# A nanobody against a fungal beta-glucuronidase C-terminal domain-containing protein

The target is a beta-glucuronidase C-terminal domain-containing protein from the fungal order Polyporales. The sequence used here may be just one domain of it.

Target sequence: MAPLLILPNPRTVMASYYGGILVNNFIGSSGSAEIVELTIPDDNVSGYAAFEGNVLKRAVFINMHAWLLSSTGTRPFVHIDLLSTFSSKTASAKRLIINHADDTQNLTFAGQSFETSDARPTGKISQETIDLTKGLDIRSTEAVLLSF

Starting nanobody (VHH) sequence: QVQLQESGGGLVQAGGSLRLSCAASGRTSRYNFIGWFRQAPGKEREFVAAINTAGDYTKYVDSVKGRFTISRDNSKNTVYLEMNSLKPEDTAVYYCGAGFLIGNGIYTESYYKYWGQGTQVTVSS

In silico complex, binder last:
């Protein structure tokens, strides 16, 4: 049984929908993904890795710290040291972007909006290449899916 | 699940050497680090050294740098701790642990999910 992923913004209708999109992308389509929970020295960050045939395919990181409409100052982020965690030096990243934890709209995953009349995404898929030797920054209330 | 078996402990005089082994079996994709920890009587387990599964990233506690070397043999799924210039304060039960860790978590024993039963190292003066 795959572990339950906790959404950064669980109190909105759109958060549960985007959580499903994130989980589907993380699990993949092979039907054979095996999931490992990463132990992360930050109480506000959860991480999981997906293996297919003992080959690492994907990892997901979730920053559960809330960034609210009422929040002030510079938006916090966590830095995750990945120098030695994965054998690859690079990965492509898709981000779950949430402007504020108390938002009810304007969420995106990989640059796409799923807030459409037919639930089909709009927008081009946006991915970035991450240099894993420099680690990974994840803003509060957001998540990152890595593909290897 | 992952099983770990330590070996190579024993009694040695100060200045001597020992090589510990940590043989891993089971689902070896379930960890990316093996770490050595040690526990002297009445003390908590403390970090000694760690190596990632690729073998290209190692860390040591300051008190053993230059004396201990961690390495691995991927064909045998075995991690070694070569201990030279041993001192009486190195006396402890040595444990190997395995976990799927972020780099700075390698120092913290509670982050390692799988453990061996330990091997005693005694350094006499």
């Amino acid at each position: 049984m795959a572990p339950l992923l906790i959404l950064p913004n669980p109190r909105t209708v759109m958060a549960s929908y985007y959580g499903g999109i994130l989980v589907n992308n993380f699990i993949g389509s092979s039907g054979s993904a095996e999931i490992v929970e990463l132990t992360i020295p930050d109480d506000n960050v959860s991480g999981y890795a997906a293996f297919e045939g003992n080959v690492l395919k994907r990892a997901v990181f979730i920053n559960m710290h809330a960034w609210l409409l009422s929040s002030t100052g510079t938006r916090p982020f966590v830095h995750i040291d990945l120098l030695s965690t994965f054998s690859s030096k690079t990965a492509s990243a898709k981000r779950l972007i949430i402007n504020h934890a108390d938002d009810t709209q304007n969420l995106t995953f990989a640059g796409q909006s799923f807030e459409t009349s037919d639930a089909r995404p709009t927008g081009k898929i946006s991915q970035e290449t991450i240099d894993l030797t420099k680690g990974l920054d994840i803003r509060s209330t957001e998540a990152v899916l890595l593909s290897f | 699940q992952v099983q770990l078996q330590e070996s190579g402990g024993g009694l040695v005089q100060a200045g001597g050497s020992l090589r510990l082994s940590c043989a891993a079996s089971g689902r070896t994709s379930r960890y990316n680090f093996i770490g050595w920890f040690r526990q002297a009587p009445g003390k908590e387990r403390e970090f000694v050294a760690a190596i990632n599964t690729a073998g290209d990233y190692t860390k040591y506690v300051d008190s053993v740098k230059g004396r201990f070397t961690i390495s691995r043999d991927n064909s045998k799924n075995t991690v070694y701790l070569e201990m030279n210039s041993l001192k009486p304060e190195d006396t402890a039960v040595y444990y190997c642990g395995a976990g799927f860790l972020i780099g700075n978590g390698i120092y913290t024993e509670s982050y390692y999910k799988y453990w061996g039963q330990g091997t005693q190292v005694t350094v006499s003066s």

The site on the target includes a strand from Glu34 to Glu37, the following loop from Leu38 to Pro41, nearby Phe51 and Asn54, and a stretch from Ile80 to Thr85. Numbering is sequential along each chain and follows no antibody scheme.

The structures and binding effects described here may be plausible, but all are computed and none is measured. Each round alters the baseline, meaning the best design so far, and is compared with it.

## The edges of the site

Round 1. Does changing the binder's Asn104 to Arg make the binder–target association less stable?

Prediction: Yes, it becomes less stable. Asn104, in CDR3, only grazes the target's Pro41 and Asp81. Arginine could in principle pair with that aspartate, but this variant has no reliable pose, so the contacts cannot explain the loss. The starting design remains the baseline.

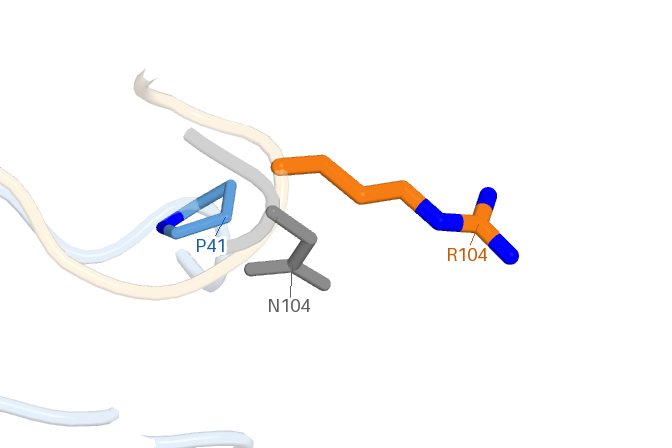
Asn104 to Arg near the target's Pro41, with the old side chain in gray, the new one in orange and target residues in blue. Here and below, any dashes link polar atoms that lie close in one sampled model; the text counts only contacts that most of the models share.

Round 2. Does Tyr57 to Lys, in CDR2, make this nanobody a weaker binder?

Prediction: Yes, weaker. Tyr57 rests against the target's Leu83 and Ser84, and with lysine the placement of the binder becomes uncertain. A flexible, charged chain is probably a poor replacement for a broad ring beside a leucine. The tyrosine stays.

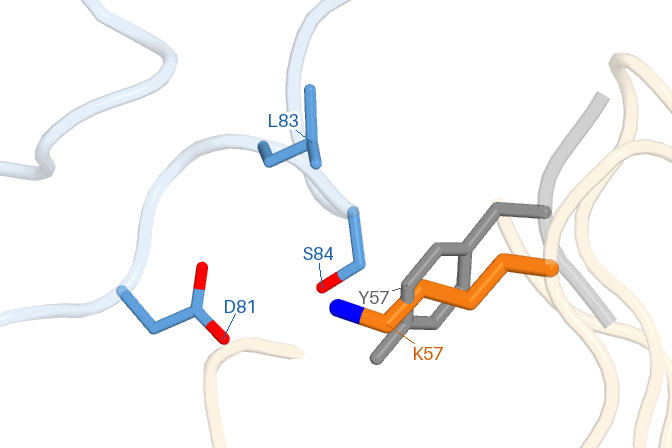
Tyr57 to Lys, with the target's Asp81, Leu83 and Ser84.

Round 3. Is the variant with Arg30 to Leu, in CDR1, predicted to bind more strongly?

Prediction: No, it appears comparable. Arg30 forms a salt bridge with the target's Glu34, hydrogen-bonds to the Ile35 backbone and lies against Val36. Leucine merely brushes Val36. The binder's Ser29 also loses its hydrogen bond to the target's Asn54, while the binder's Asn52 gains contact with the target's Ser84.

The arginine's polar bonds seem to bring little net benefit, perhaps because water competes for the same partners. The baseline is unchanged.

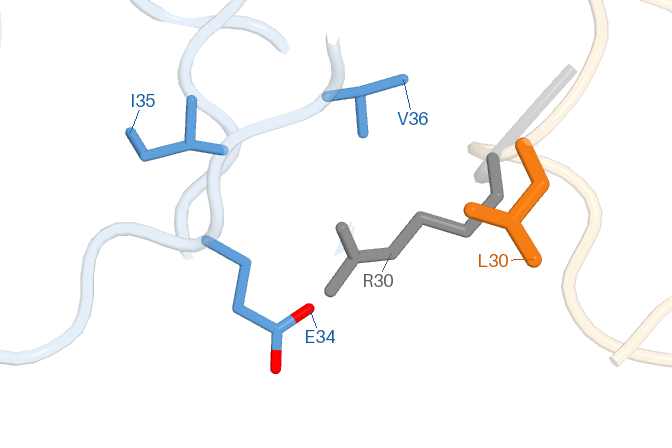
Arg30 to Leu, with the target's Glu34, Ile35 and Val36.

## Hydrophobic contacts in the middle of the site

Round 4. Does Phe100 to Trp, in CDR3, make the association less stable?

Prediction: Yes, stability falls. Phe100 sits among the target's Val36, Leu38, Ala49, Phe51 and Phe86, and its backbone hydrogen-bonds to that of Thr39. Tryptophan preserves most of this but loses Ala49. The binder's Phe33 also parts from the target's Ser84, and the binder's Ile102 from the target's Ile80.

The larger ring may fit this hydrophobic patch less snugly and displace its neighbours. Phenylalanine is retained.

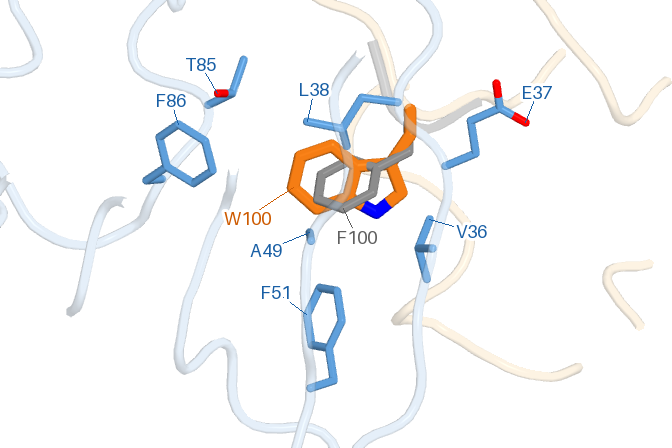
Phe100 to Trp, with target residues including Val36, Leu38, Ala49, Phe51 and Phe86.

Round 5. Does Tyr111 to Trp, also in CDR3, weaken the binder?

Prediction: Yes, it is much weaker. Tyr111 lies against the target's Thr39 and Pro41, and aromatic rings often stack well on proline. The tryptophan variant cannot be placed with confidence. Tyrosine's particular size and shape may matter here, and it stays.

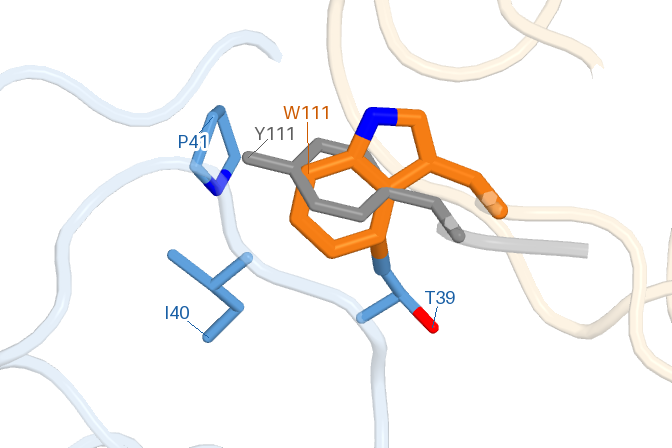
Tyr111 to Trp, with the target's Thr39, Ile40 and Pro41.

Round 6. Is a variant combining Phe33 to Leu, Tyr57 to His, Phe100 to Met and Ile102 to Asn predicted to bind more strongly?

Prediction: No, it appears to bind more weakly. In the baseline, Phe33 of CDR1 meets the target's Ser84, Tyr57 covers Leu83 and Ser84, Phe100 occupies the hydrophobic patch, and Ile102 of CDR3 touches Ile40, Ile80 and Asp81. The variant has no dependable pose.

Trading large nonpolar surfaces for smaller, more flexible or more polar ones plausibly erodes the packing, though no single substitution can be blamed. None is kept.

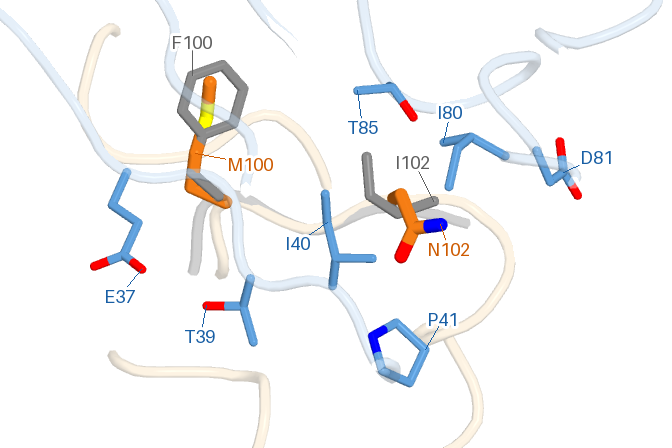
Phe100 to Met and Ile102 to Asn, with target residues including Thr39, Ile40, Ile80 and Asp81.

## CDR1 beside the target's Glu34 and Val36

Round 7. Does the binder's Arg30 to Ala substitution destabilize the association?

Prediction: No, the association becomes more stable. Like leucine, alanine gives up the bonds to the target's Glu34 and Ile35 and only skims Val36. The binder's Ser29 again loses its hydrogen bond to the target's Asn54.

These contacts do not explain the gain. Since leucine made no difference, a small side chain may simply let the loop settle more easily. Ala30 enters the baseline.

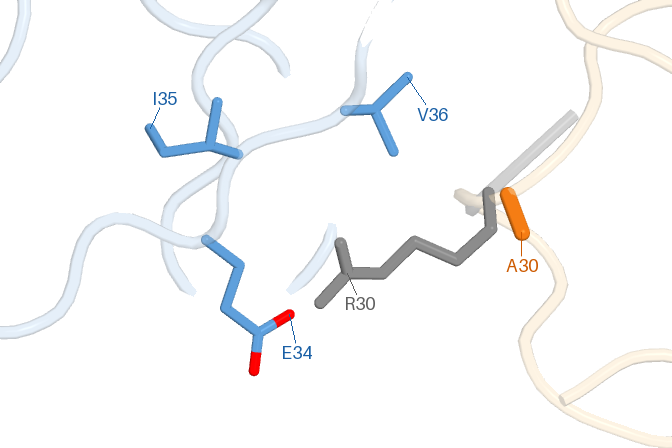
Arg30 to Ala, with the target's Glu34, Ile35 and Val36.

Round 8. Does changing the neighbouring Ser29 to Tyr make this a weaker binder?

Prediction: No, a stronger one. Ser29 now rests only on the target's Phe51, whereas tyrosine spreads across Glu34, Val36, Phe51 and Asn54. That surface mixes nonpolar and polar groups, which may suit a ring with a polar tip. Tyr29 is carried forward with Ala30.

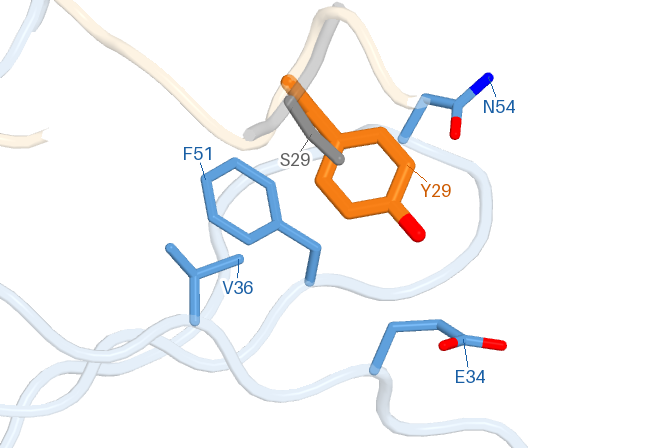
Ser29 to Tyr, with the target's Glu34, Val36, Phe51 and Asn54.

## Across the binder's loops

Round 9. Is the combination of Arg27 to Lys, Tyr57 to Lys, Leu101 to Val and Tyr111 to Ile predicted to bind more strongly?

Prediction: No, it appears to bind far more weakly. In CDR1, Lys27 forms a salt bridge with the target's Glu34, which Arg27 only brushes in this baseline. Lys57 loses the tyrosine's contact with Ser84. In CDR3, Val101 only grazes Thr85, where Leu101 makes a backbone hydrogen bond, and Ile111 meets Thr39 and Ile40 but leaves Pro41.

Elsewhere, the binder's Ile102 shifts from the target's Pro41 and Ile80 to Leu38 and Thr85. The binder's Phe100 gains Thr85, and its Phe33 loses Ser84. The new salt bridge does not rescue the set. Lys57, already unfavorable alone, is a likely contributor, and all of these substitutions are dropped.

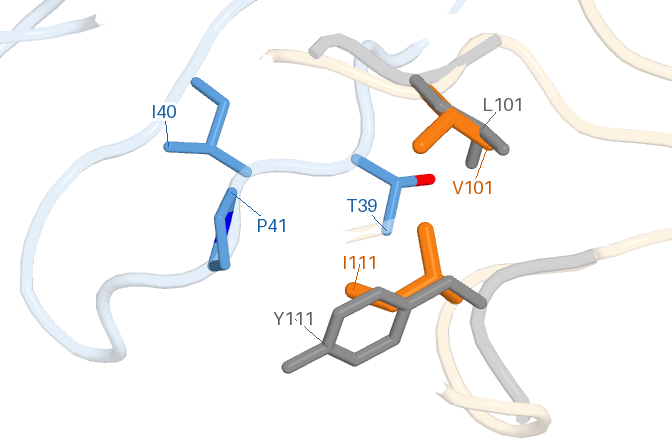
Tyr111 to Ile and Leu101 to Val, with the target's Thr39, Ile40 and Pro41.

Round 10. Do Phe33 to Val, Leu101 to Ile, Asn104 to Arg and Gly105 to Arg together make the association less stable?

Prediction: No, it becomes far more stable. Arg104 now forms a salt bridge with the target's Asp81 and lies along Leu83, while Arg105 reaches Pro41, where glycine had no lasting contact. Val33 lets go of Ser84, and Ile101 trades the backbone hydrogen bond to Thr85 for light contact with Thr39 and Thr85.

The surroundings adjust too. The binder's Asp56 gains a hydrogen bond to the target's Ser84 as Tyr57 leaves it. Ile102 gains the target's Leu38, Phe100 exchanges the target's Phe86 for Thr85, and the binder's Asn32 loses its bond to the Thr85 backbone.

Arginine offers both a charged tip and a long stem for packing, which suits an aspartate beside a leucine. Yet Arg104 alone was unfavorable in round 1, so its value seems to depend on the other changes. The gain belongs to the whole set, which joins the baseline.

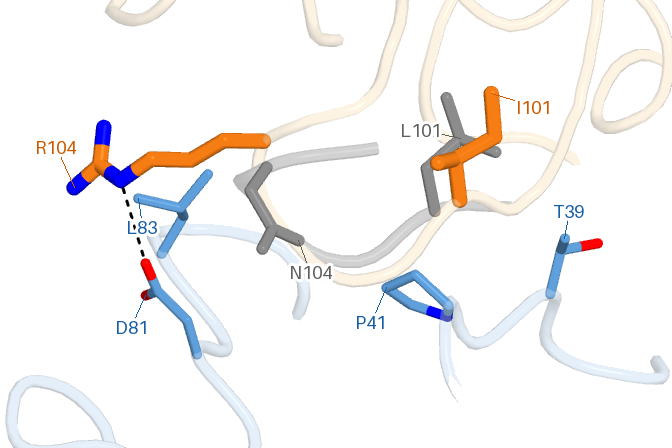
Asn104 to Arg and Leu101 to Ile, with the target's Thr39, Pro41, Asp81 and Leu83.

Round 11. Does Tyr29 to Phe make the nanobody a weaker binder?

Prediction: Yes, weaker. Only a hydroxyl is removed, yet the ring no longer holds against the target's Glu34, Val36, Phe51 and Asn54. CDR1 rearranges: Tyr31 meets the target's Phe51 and Leu56, Arg27 swaps a hydrogen bond to the Ile35 backbone for a salt bridge with Glu34, and Ala30 leaves Val36. In CDR3, Ile102 loses its packing against the target's Thr39.

The hydroxyl may help orient the ring beside polar neighbours, although no specific hydrogen bond shows this. Tyr29 stays.

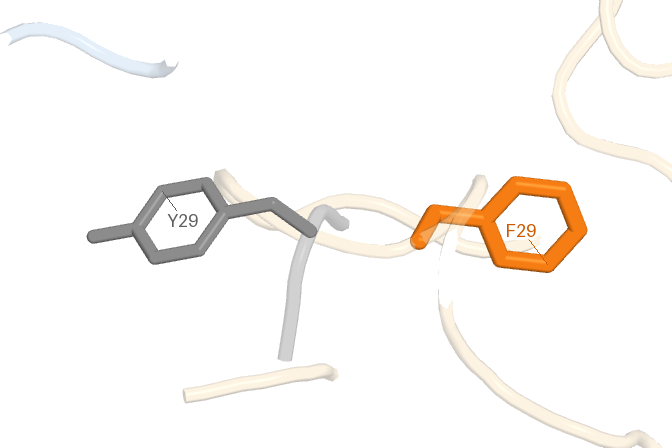
Tyr29 to Phe, with the old binder laid onto the new pose and no target residue close enough to draw.

Round 12. Is a variant with Ala54 to Asp, Tyr57 to Phe, Arg105 to Gly and Thr108 to Ile predicted to bind more strongly?

Prediction: No, it appears much weaker. In CDR2, Ala54 grazes the target's Ser84 and Asp54 instead grazes Ser87, while Phe57 gives up the tyrosine's packing on Leu83 for a light touch on Ser84. In CDR3, Gly105 loses the target's Pro41, and position 108 has no lasting contact either way.

The binder's Arg104 also slips off Leu83, and Phe100 moves from the target's Thr85 back to Phe86. Uncovering Leu83 and Pro41 is a plausible cause, but the substitutions are not separated here. The baseline stands.

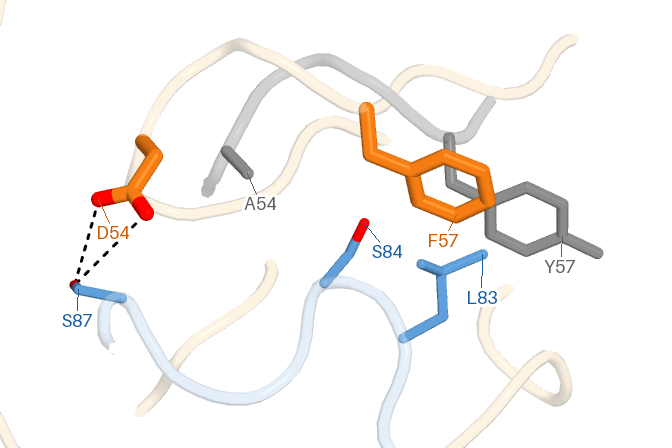
Tyr57 to Phe and Ala54 to Asp, with the target's Leu83, Ser84 and Ser87.

## CDR3 and its neighbouring loops

Round 13. Does the binder's Thr108 to Ile substitution, on its own, make the association less stable?

Prediction: No, stability is about the same. Neither side chain engages the target consistently, so the added hydrophobic surface presumably has nothing to cover. This suggests that the loss in round 12 comes from the other substitutions. Thr108 is retained.

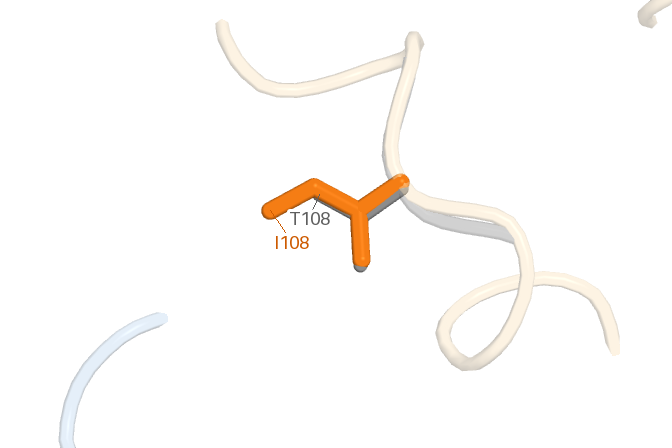
Thr108 to Ile, with no target residue near enough to draw.

Round 14. Does Arg104 to Gly weaken this binder?

Prediction: Yes, greatly. The salt bridge with the target's Asp81 disappears, packing on Leu83 shrinks to a graze, and the binder's Tyr57 loses Leu83 as well. Glycine may also loosen the loop. This single substitution indicates that Arg104 matters in the present baseline, despite its showing in round 1, and it stays.

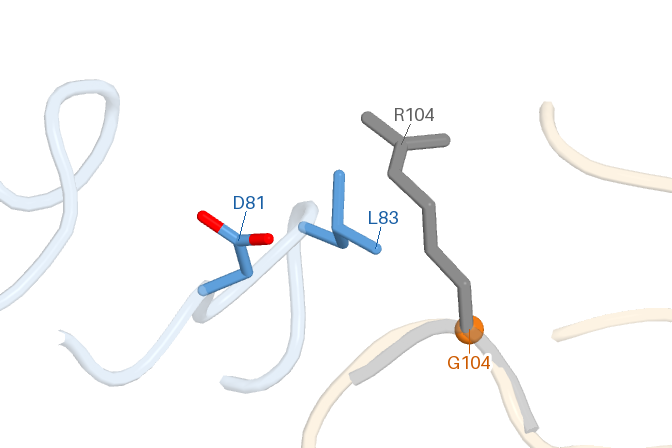
Arg104 to Gly, with the target's Asp81 and Leu83.

Round 15. Is the combination of Ala54 to Leu, Asp56 to Glu, Phe100 to Pro and Gly103 to Ala predicted to bind more strongly?

Prediction: No, it appears far weaker. In the baseline, Ala54 brushes the target's Ser84 and Asp56 hydrogen-bonds to it. Phe100 covers the hydrophobic patch, and the backbones of Phe100 and Gly103 bond to those of the target's Thr39 and Asp81, respectively. The variant yields no trustworthy pose.

Proline lacks both an aromatic ring and a backbone NH, and alanine restricts shapes that glycine allows. Either could upset CDR3, but the CDR2 changes may contribute too. None is adopted.

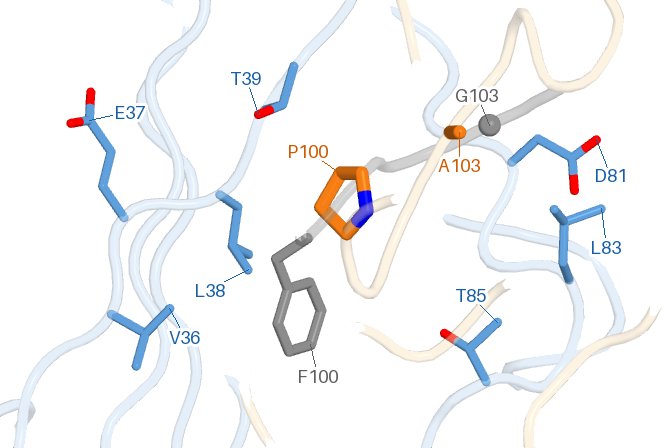
Phe100 to Pro and Gly103 to Ala, with target residues including Val36, Leu38, Thr39 and Asp81.

Round 16. Does Arg27 to Ser, in CDR1, make the association less stable?

Prediction: Yes, it becomes less stable. Arg27 hydrogen-bonds to the backbone of the target's Ile35, while serine makes no lasting contact, probably because it is too short. Arg27 is kept.

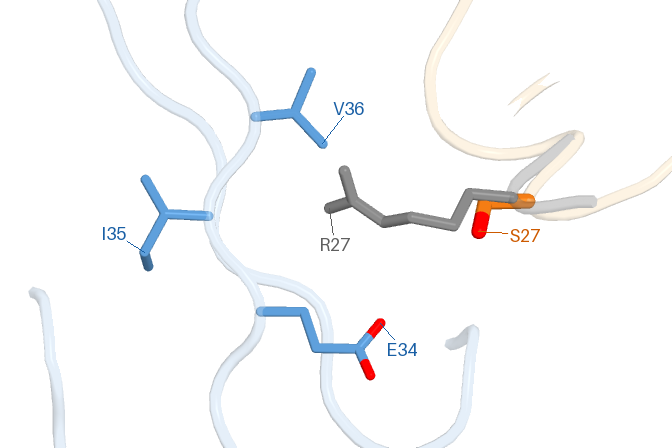
Arg27 to Ser, with the target's Glu34, Ile35 and Val36.

## The complete interface

The best design is the one from round 10, carrying Ser29 to Tyr, Arg30 to Ala, Phe33 to Val, Leu101 to Ile, Asn104 to Arg and Gly105 to Arg. It is predicted to bind far more strongly than the starting nanobody, and its interface is modelled with confidence.

Final sequence: QVQLQESGGGLVQAGGSLRLSCAASGRTYAYNVIGWFRQAPGKEREFVAAINTAGDYTKYVDSVKGRFTISRDNSKNTVYLEMNSLKPEDTAVYYCGAGFIIGRRIYTESYYKYWGQGTQVTVSS

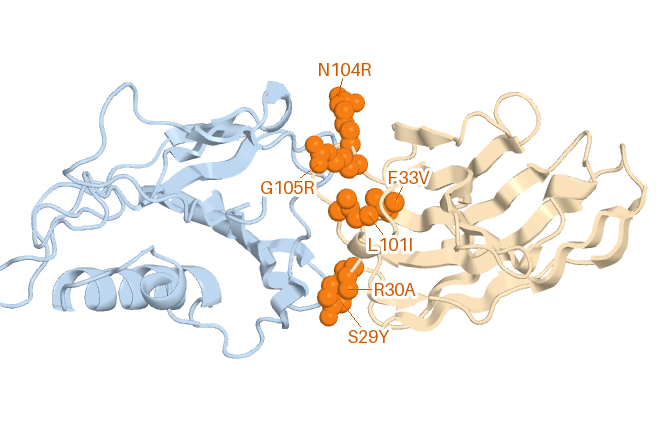
The whole final complex, with the target in pale blue, the binder in pale orange and side chains that differ from the start as orange spheres.

What does this target want from a binder?

The predictions favor a hydrophobic CDR3 core held by backbone hydrogen bonds. The binder's Phe100 covers the target's Val36, Leu38 and Phe51, with Ile102 against Leu38, Thr39 and Ile40. Both bond to the Thr39 backbone, and Gly103 bonds to that of Asp81. Tyrosine is preferred at binder position 111, over the target's Pro41.

On one flank, they favor the binder's Arg104 against the target's Asp81 and Leu83, in the company of Val33, Ile101 and Arg105, whose separate contributions are unresolved. The binder's Tyr57 shares Leu83, and Asp56 bonds to the target's Ser84. On the other flank, they favor tyrosine at binder position 29, a small alanine at 30 and an arginine at 27 that can reach the target's Ile35 backbone.

They argue against tryptophan at binder positions 100 and 111, lysine at 57, phenylalanine at 29, and removing the long side chains at 27 and 104. A salt bridge to the target's Glu34 is no assurance of stronger predicted binding, and a more hydrophobic residue at binder position 108, off the interface, brings no apparent benefit.